# Reading an antibody interface on a bacterial BRCT domain

The target is a BRCT domain-containing protein from Azospirillum ramasamyi. Its binding site spans helices, short strands and loops, combining nonpolar side chains, exposed backbone and charged residues.

Target sequence: MPCPYQPFLAGFVTHSYAFAVTGELTGLSREAVMARILALGGSWHHSVRKDTDYLVVGHAPGATKLDTAAARRAKYGKPDTIDEAQFFAMVAASVGGTTR

The binder is an antibody Fv, starting from these variable domains: VH: EVQLQESGPSLVKPSQTLSLTCSVTGDSVSINAWSWIRKFPGNKLEYMGYIVALGQTFYHPSLKSRISITRDTSKNQHYLQLSSVTTEDTATYYCANRVTGYWGEGTLVTVSA VL: DIVLTQSPATLSVTPGDSVSLSCRASQSDDIDIHWYQQKSHESPRLLIKYDNILNSGIPSRFSGSGSGTDFTLSINSVETEDFGMYFCQQQKNHLSTFGGGTKLEIK

Folding the sequences together gives this model.
Amino acid sequence: MPCPYQPFLAGFVTHSYAFAVTGELTGLSREAVMARILALGGSWHHSVRKDTDYLVVGHAPGATKLDTAAARRAKYGKPDTIDEAQFFAMVAASVGGTTR
Amino acid sequence: EVQLQESGPSLVKPSQTLSLTCSVTGDSVSINAWSWIRKFPGNKLEYMGYIVALGQTFYHPSLKSRISITRDTSKNQHYLQLSSVTTEDTATYYCANRVTGYWGEGTLVTVSA
Amino acid sequence: DIVLTQSPATLSVTPGDSVSLSCRASQSDDIDIHWYQQKSHESPRLLIKYDNILNSGIPSRFSGSGSGTDFTLSINSVETEDFGMYFCQQQKNHLSTFGGGTKLEIK
């Protein structure tokens, strides 16, 4: 089944964006997510910073990162919080866009 | 054990193209991102650019007209080409894994008439 | 463009001393700093990533701290194997810059 955000993700390029992660992802460690982001040319932020574009939210997320993300989004318009399915769809769109 | 080994000529004449190979063992060139960094006399480091897992490249703006980073995944190697070199390009050249921060041993390249 | 200024340029110490090396960024407090060690005739080795995260296999006498524009690498009880060059690095907008380095040498 295609991702519900498919029109938004058309032409998405992971290397243009910076990511932070909170909570536990299904089947992947935070280190593996970091490695994937960096291998695709993206940026990894260990904490939510002013220029963080996306916060990937897994299971049992930390309140501190969620609170910081919400405050920065209200003030600066980012980061967007996304779940792991949205993150993997972004990665897949980046791969599919280059392999066509 | 992961190993990164730079190789190529140690002496290049001005106006020629500097060509270096990074040979990777214990890791996969196709699934990681790979950087080239150089260290000038006097210990100044310059990050030259990198190639990502999907083959896209990113270059330092001052080098963009002269630099090419490519790879051959079947040989598990990636390459640096720097055209139109001058004596100011004399440096020790390193390849590195952008993901792990692991650097190769480096190779000194002298540009001299 | 972010300029990293490291100080002091040279630090002469006796084994057993505790030391701090400074890295100052030229602009805003929203950057990550990584620290590398390079001994004579060796390649750079990643010590600290993302300001204060110890890289795997690095002794715990190394630590990183700081935020904003001011960052510090601390070595608690310097050992003879620690002498060499230390560089800070930042990565923003895909490419990185390095500081000019601090030479840690035996007194």

All structures and binding effects here are inferred by computation, not observed in experiments. Binder residues carry H: for the heavy chain or L: for the light, while target residues have no prefix. Numbering is sequential along each chain. Each step tests a mutation against the baseline, the best design so far.

## 1. L:Y50V

What happens when valine replaces this CDR-L2 tyrosine?

Prediction: The variant underperforms in silico. Tyrosine lies against M34, W44 and H46, whereas valine leaves the complex without a reliable model. A short, branched side chain probably cannot cover the same surface. The baseline stays.

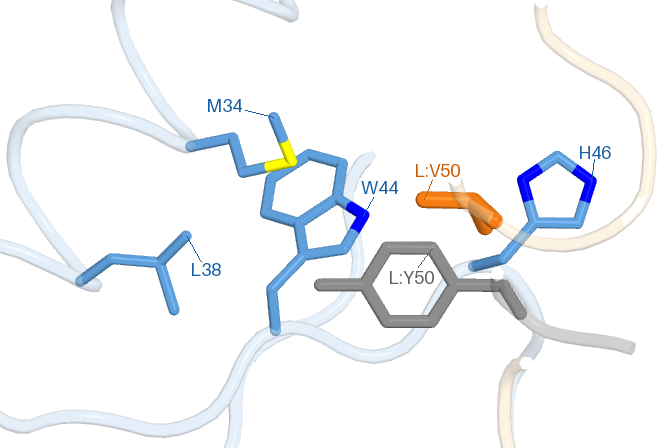
L:Y50V near M34, L38, W44 and H46, with the old side chain gray, the new one orange and target residues blue. Dashes in these pictures mark polar contacts in a single prediction; the text goes by what most predictions agree on, which may be fewer bonds.

## 2. L:D32W

How does tryptophan compare with this CDR-L1 aspartate?

Prediction: The mutation is expected to weaken binding and is dropped. Aspartate forms a salt bridge with R49; with tryptophan, the binder's placement becomes uncertain. Lost charge, added bulk or both could be responsible.

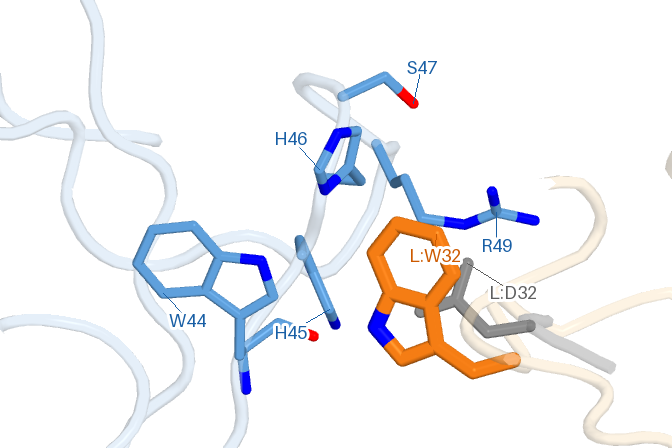
L:D32W, overlaid on the earlier design's pose, near W44, H46 and R49.

## 3. L:D32N

What about asparagine at the same position?

Prediction: It underperforms in silico, so aspartate stays. No dependable binding geometry emerges. Asparagine is nearly the same size but cannot form the salt bridge with R49, which suggests that the charge matters.

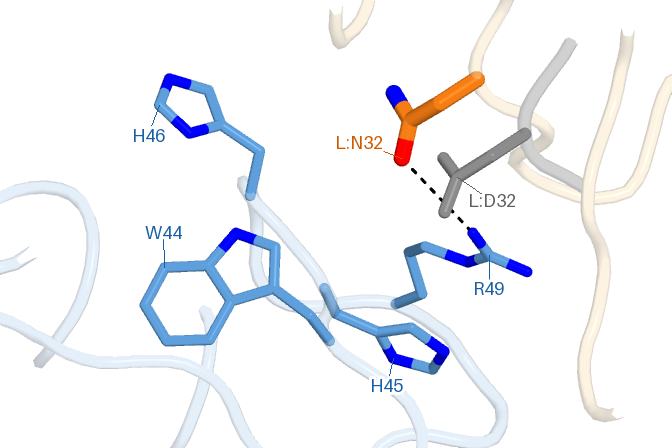
L:D32N near W44, H46 and R49.

## 4. H:Y50R

What does arginine do in place of this CDR-H2 tyrosine?

Prediction: This change is predicted to weaken binding and is set aside. Tyrosine only grazes G41, yet the arginine variant cannot be placed with confidence. So faint a contact does not explain the loss.

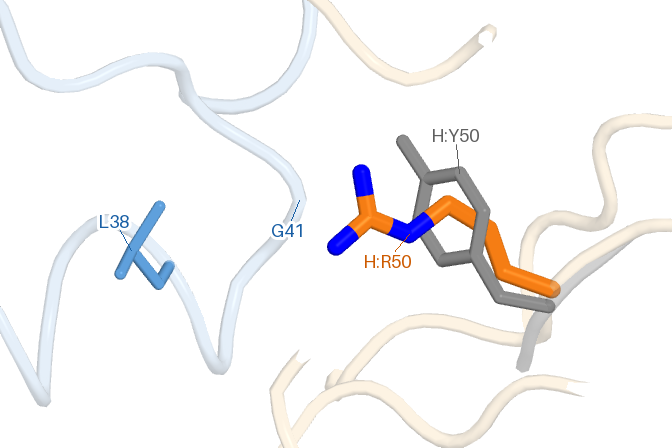
H:Y50R, overlaid on the earlier design's pose, near L38 and G41.

## 5. H:I31E

How does the design respond to glutamate for this CDR-H1 isoleucine?

Prediction: It outperforms the baseline in silico, and H:I31E is carried forward. Both side chains merely brush A39, and elsewhere L:D30 stops resting against K50. The contacts offer no clear reason for the gain.

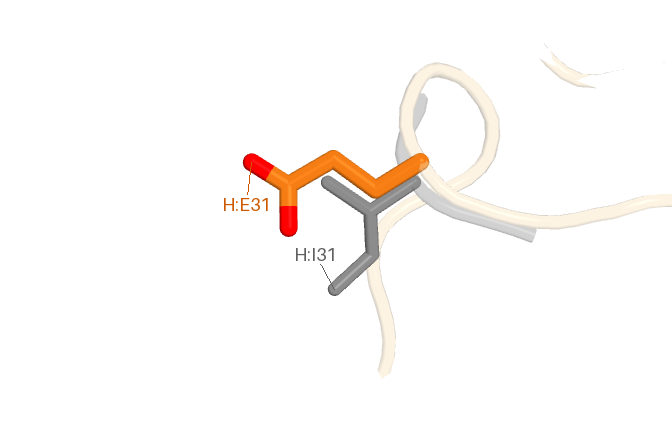
H:I31E, with no target residue close enough to be drawn.

## 6. L:Y50Q

What follows from glutamine at the CDR-L2 tyrosine?

Prediction: Modelled binding weakens sharply, and the baseline stands. Tyrosine's fit against M34, W44 and H46 gives way to an uncertain complex. A flexible, polar amide is probably a poor substitute for a broad ring on this methionine and aromatic patch.

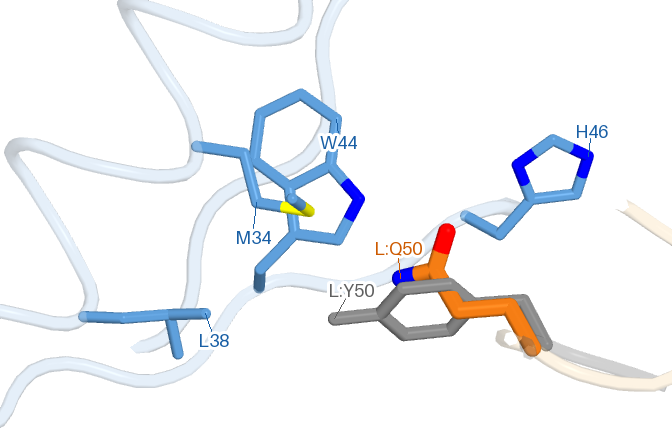
L:Y50Q near M34, L38, W44 and H46.

## 7. L:Y50N

And the shorter amide, asparagine?

Prediction: This variant underperforms in silico and is discarded. Asparagine still touches H46 but loses M34 and W44. Together with valine and glutamine, it points to a need for the ring's broad surface.

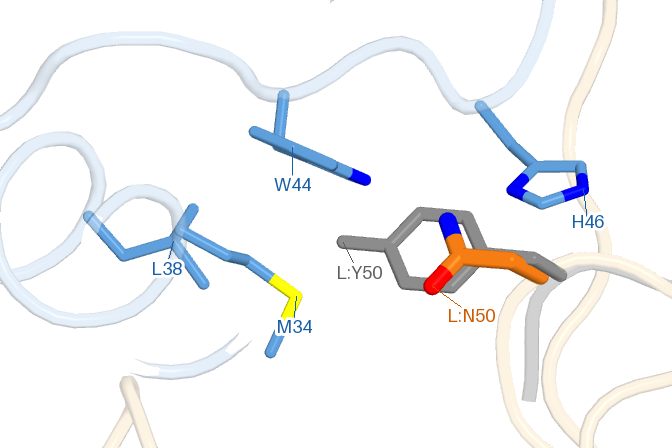
L:Y50N near M34, L38, W44 and H46.

## 8. H:V99L

What does leucine make of this CDR-H3 valine's position?

Prediction: Weaker binding is expected, so valine remains. It nestles against A35, L38 and A39 on a target helix, while leucine keeps only A35. Both are hydrophobic, so shape likely decides the matter: a larger side chain need not make more contact.

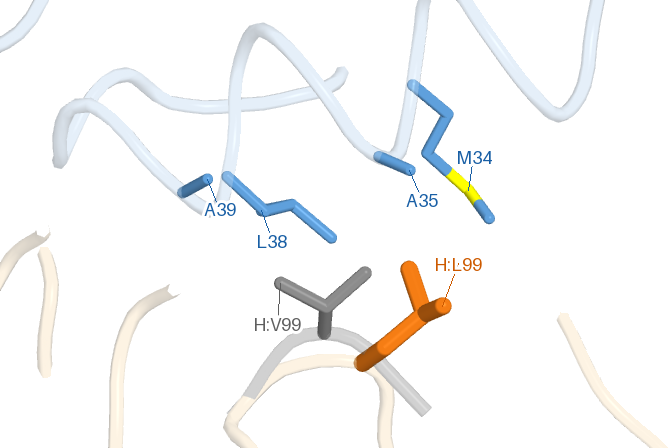
H:V99L near M34, A35, L38 and A39.

## 9. L:D32V

How does valine fare at position 32 of CDR-L1?

Prediction: It underperforms in silico and is not kept. The salt bridge with R49 shrinks to a glancing touch, consistent with this arginine favoring a negative partner.

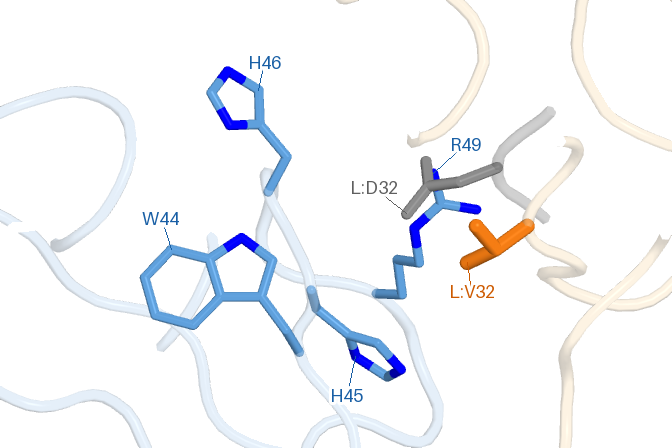
L:D32V near W44, H46 and R49.

## 10. L:D30S

What happens when another CDR-L1 aspartate becomes serine?

Prediction: The designs perform about equally in silico, and the baseline is unchanged. Serine still leans on R49, although the backbone hydrogen bond to that residue disappears. The charge at this position appears dispensable.

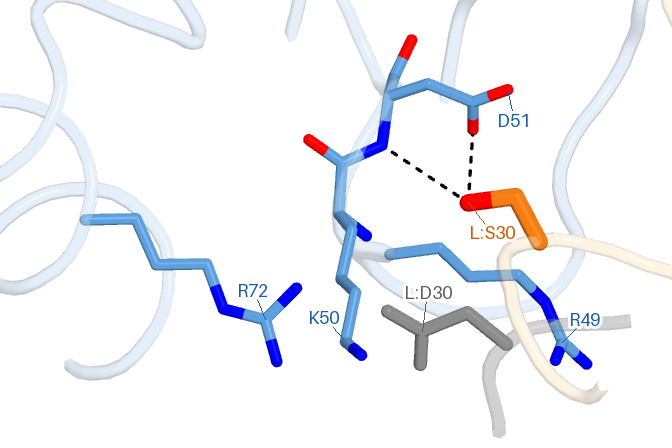
L:D30S near R49, K50, D51 and R72.

## 11. L:D32G

What is the effect of glycine at L:D32?

Prediction: The variant underperforms by a wide margin in silico, and aspartate is retained. No trustworthy model of the complex results. Glycine removes the partner for R49 and may also loosen the loop, which could explain the larger penalty.

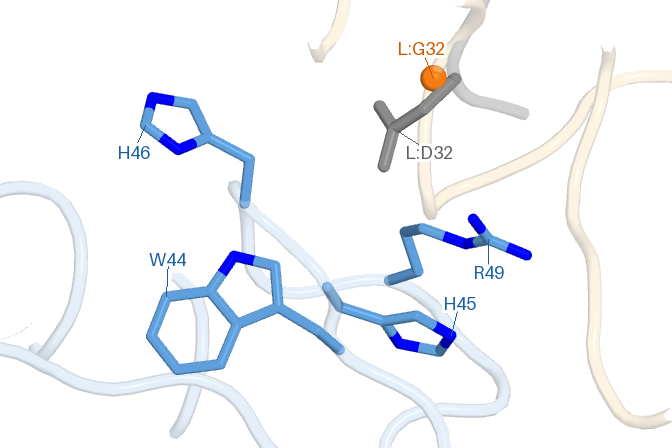
L:D32G, overlaid on the earlier design's pose, near W44, H46 and R49.

## 12. L:N93R

How does arginine compare with this CDR-L3 asparagine?

Prediction: The mutation is predicted to strengthen binding and joins H:I31E in the baseline. Asparagine has no consistent target contact. Arginine forms a salt bridge with D53 and hydrogen bonds to the backbone of S16 and D51, while H:R98 gains a hydrogen bond to the G42 backbone. Arginine's reach and multiple donors seem to outweigh any repulsion from nearby K78.

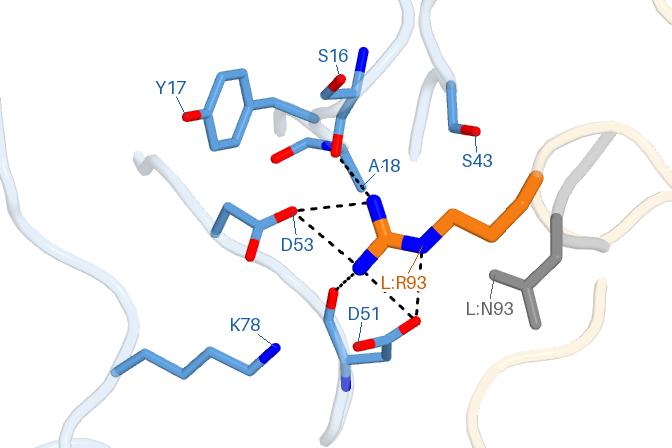
L:N93R near S16, D51, D53 and K78.

## 13. L:D30E

What comes of lengthening this CDR-L1 aspartate to glutamate?

Prediction: Computed binding is essentially unchanged, so aspartate stays. In the current baseline it rests on R49 and K50, hydrogen-bonds to the K50 backbone and sits near the like-charged D51. Glutamate keeps the R49 contact and K50 bond, adding a backbone hydrogen bond to R49 and a salt bridge with R72. Extra contacts do not guarantee a gain, perhaps because exposed charges already interact well with water.

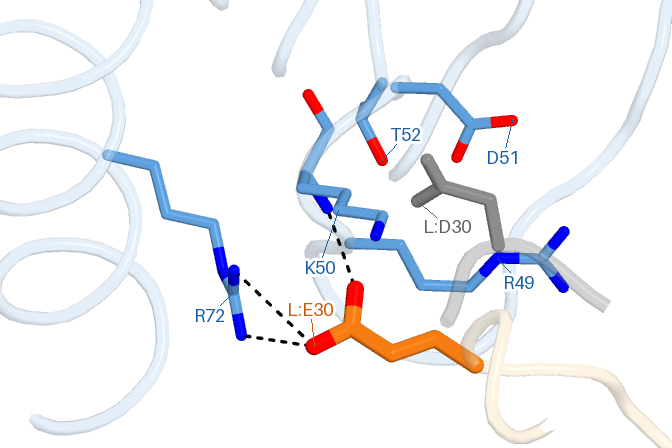
L:D30E near R49, K50, D51 and R72.

## 14. H:F58S

What does serine do in place of this CDR-H2 phenylalanine?

Prediction: It is expected to weaken binding and is left behind. Phenylalanine lies against H15, whereas serine makes no lasting contact, and H:L54 also loses touch with T98. The ring probably supplies useful cover for the histidine.

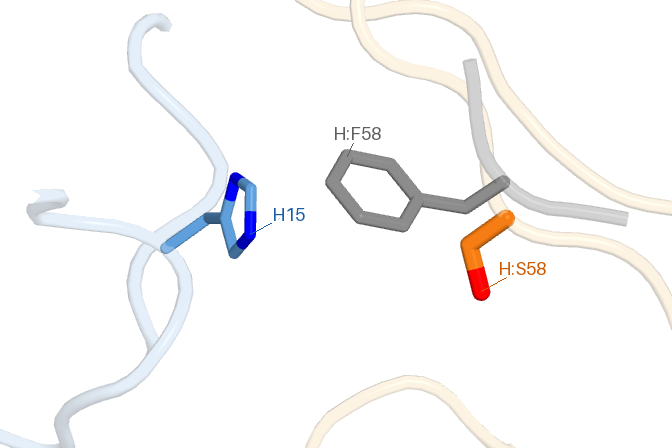
H:F58S near H15.

## 15. H:V52T

How does threonine compare with this CDR-H2 valine?

Prediction: The variant outperforms in silico and becomes the baseline. Valine touches L40 and G41; threonine keeps L40, while H:Y50 now settles against G41. Swapping a methyl for a hydroxyl preserves the branched shape and may let neighbors fit better, though no new hydrogen bond from threonine to the target accounts for the gain.

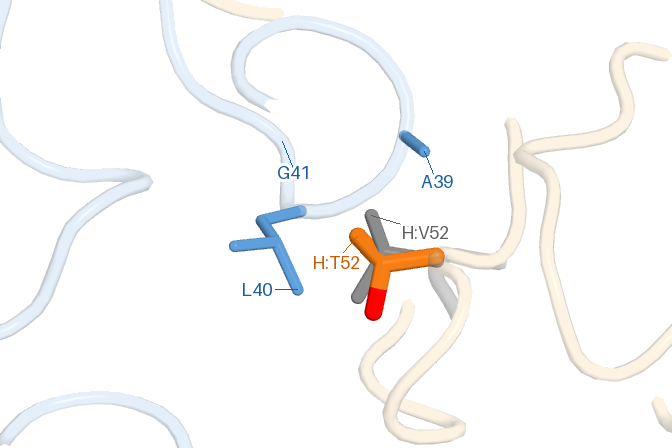
H:V52T near A39, L40 and G41.

## 16. L:I31Y

What happens with tyrosine for this CDR-L1 isoleucine?

Prediction: The two are about level in silico, so isoleucine remains. Either residue only skims R49, and the larger ring finds no new partner. Elsewhere, L:R93 loses its hydrogen bond to the S16 backbone without evident cost.

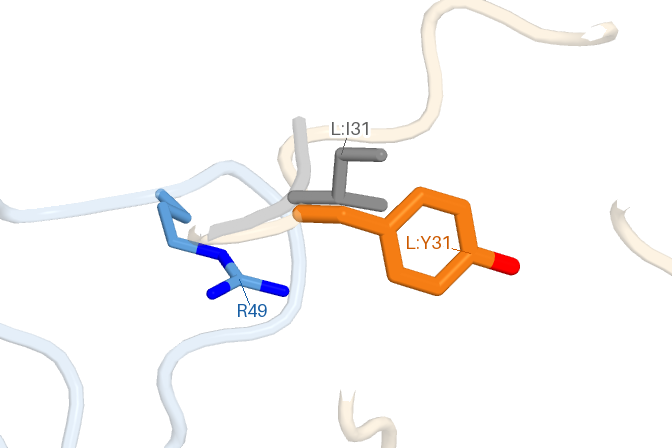
L:I31Y near R49.

## 17. L:H94P

How does proline fare in place of this CDR-L3 histidine?

Prediction: It is predicted to weaken binding greatly and is not adopted. Histidine sits against H15 and hydrogen-bonds to its backbone, while proline holds no stable contact. Proline cannot donate a hydrogen bond and may reshape the loop. A new salt bridge between L:K92 and D51 does not compensate.

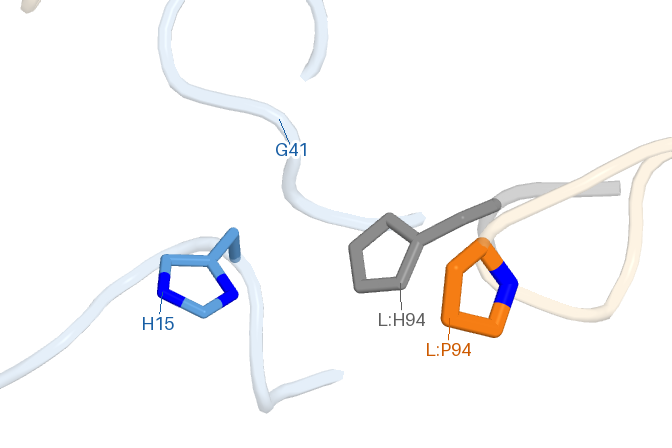
L:H94P near H15 and G41.

## The resulting design

The best design carries H:I31E, H:V52T and L:N93R. It far outperforms the starting antibody in silico, and its interface is modelled with confidence.

Final sequences: VH: EVQLQESGPSLVKPSQTLSLTCSVTGDSVSENAWSWIRKFPGNKLEYMGYITALGQTFYHPSLKSRISITRDTSKNQHYLQLSSVTTEDTATYYCANRVTGYWGEGTLVTVSA VL: DIVLTQSPATLSVTPGDSVSLSCRASQSDDIDIHWYQQKSHESPRLLIKYDNILNSGIPSRFSGSGSGTDFTLSINSVETEDFGMYFCQQQKRHLSTFGGGTKLEIK

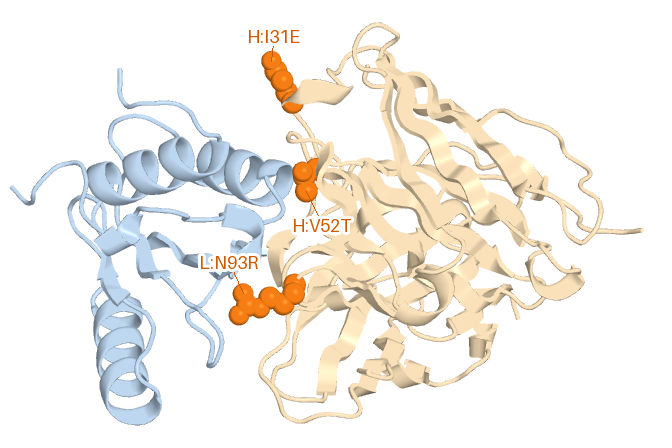
The whole final complex, with the target pale blue, the binder pale orange and side chains that differ from the start as orange spheres.

## What this target wants from a binder

The predictions favor aromatic rings at L:Y50, covering M34, W44 and H46, and at H:F58, against H15. They favor compact, branched side chains along the helix: H:V99 on A35, L38 and A39, and H:T52 on L40.

The preferred charge pairs are L:D32 with R49 and L:R93 with D53. Target backbone provides further anchors, with L:H94 bonding to H15 and H:Y50 to G41. H:A53 and H:R98 bond to the backbone of A39 and L38, though neither is varied here. Glutamate is favored at H:31 for unclear reasons, while L:30 and L:31 tolerate the substitutions tried without benefit.

The predictions argue against removing the acid at L:32, shrinking the rings at L:50 or H:58, and placing leucine at H:99, arginine at H:50 or proline at L:94.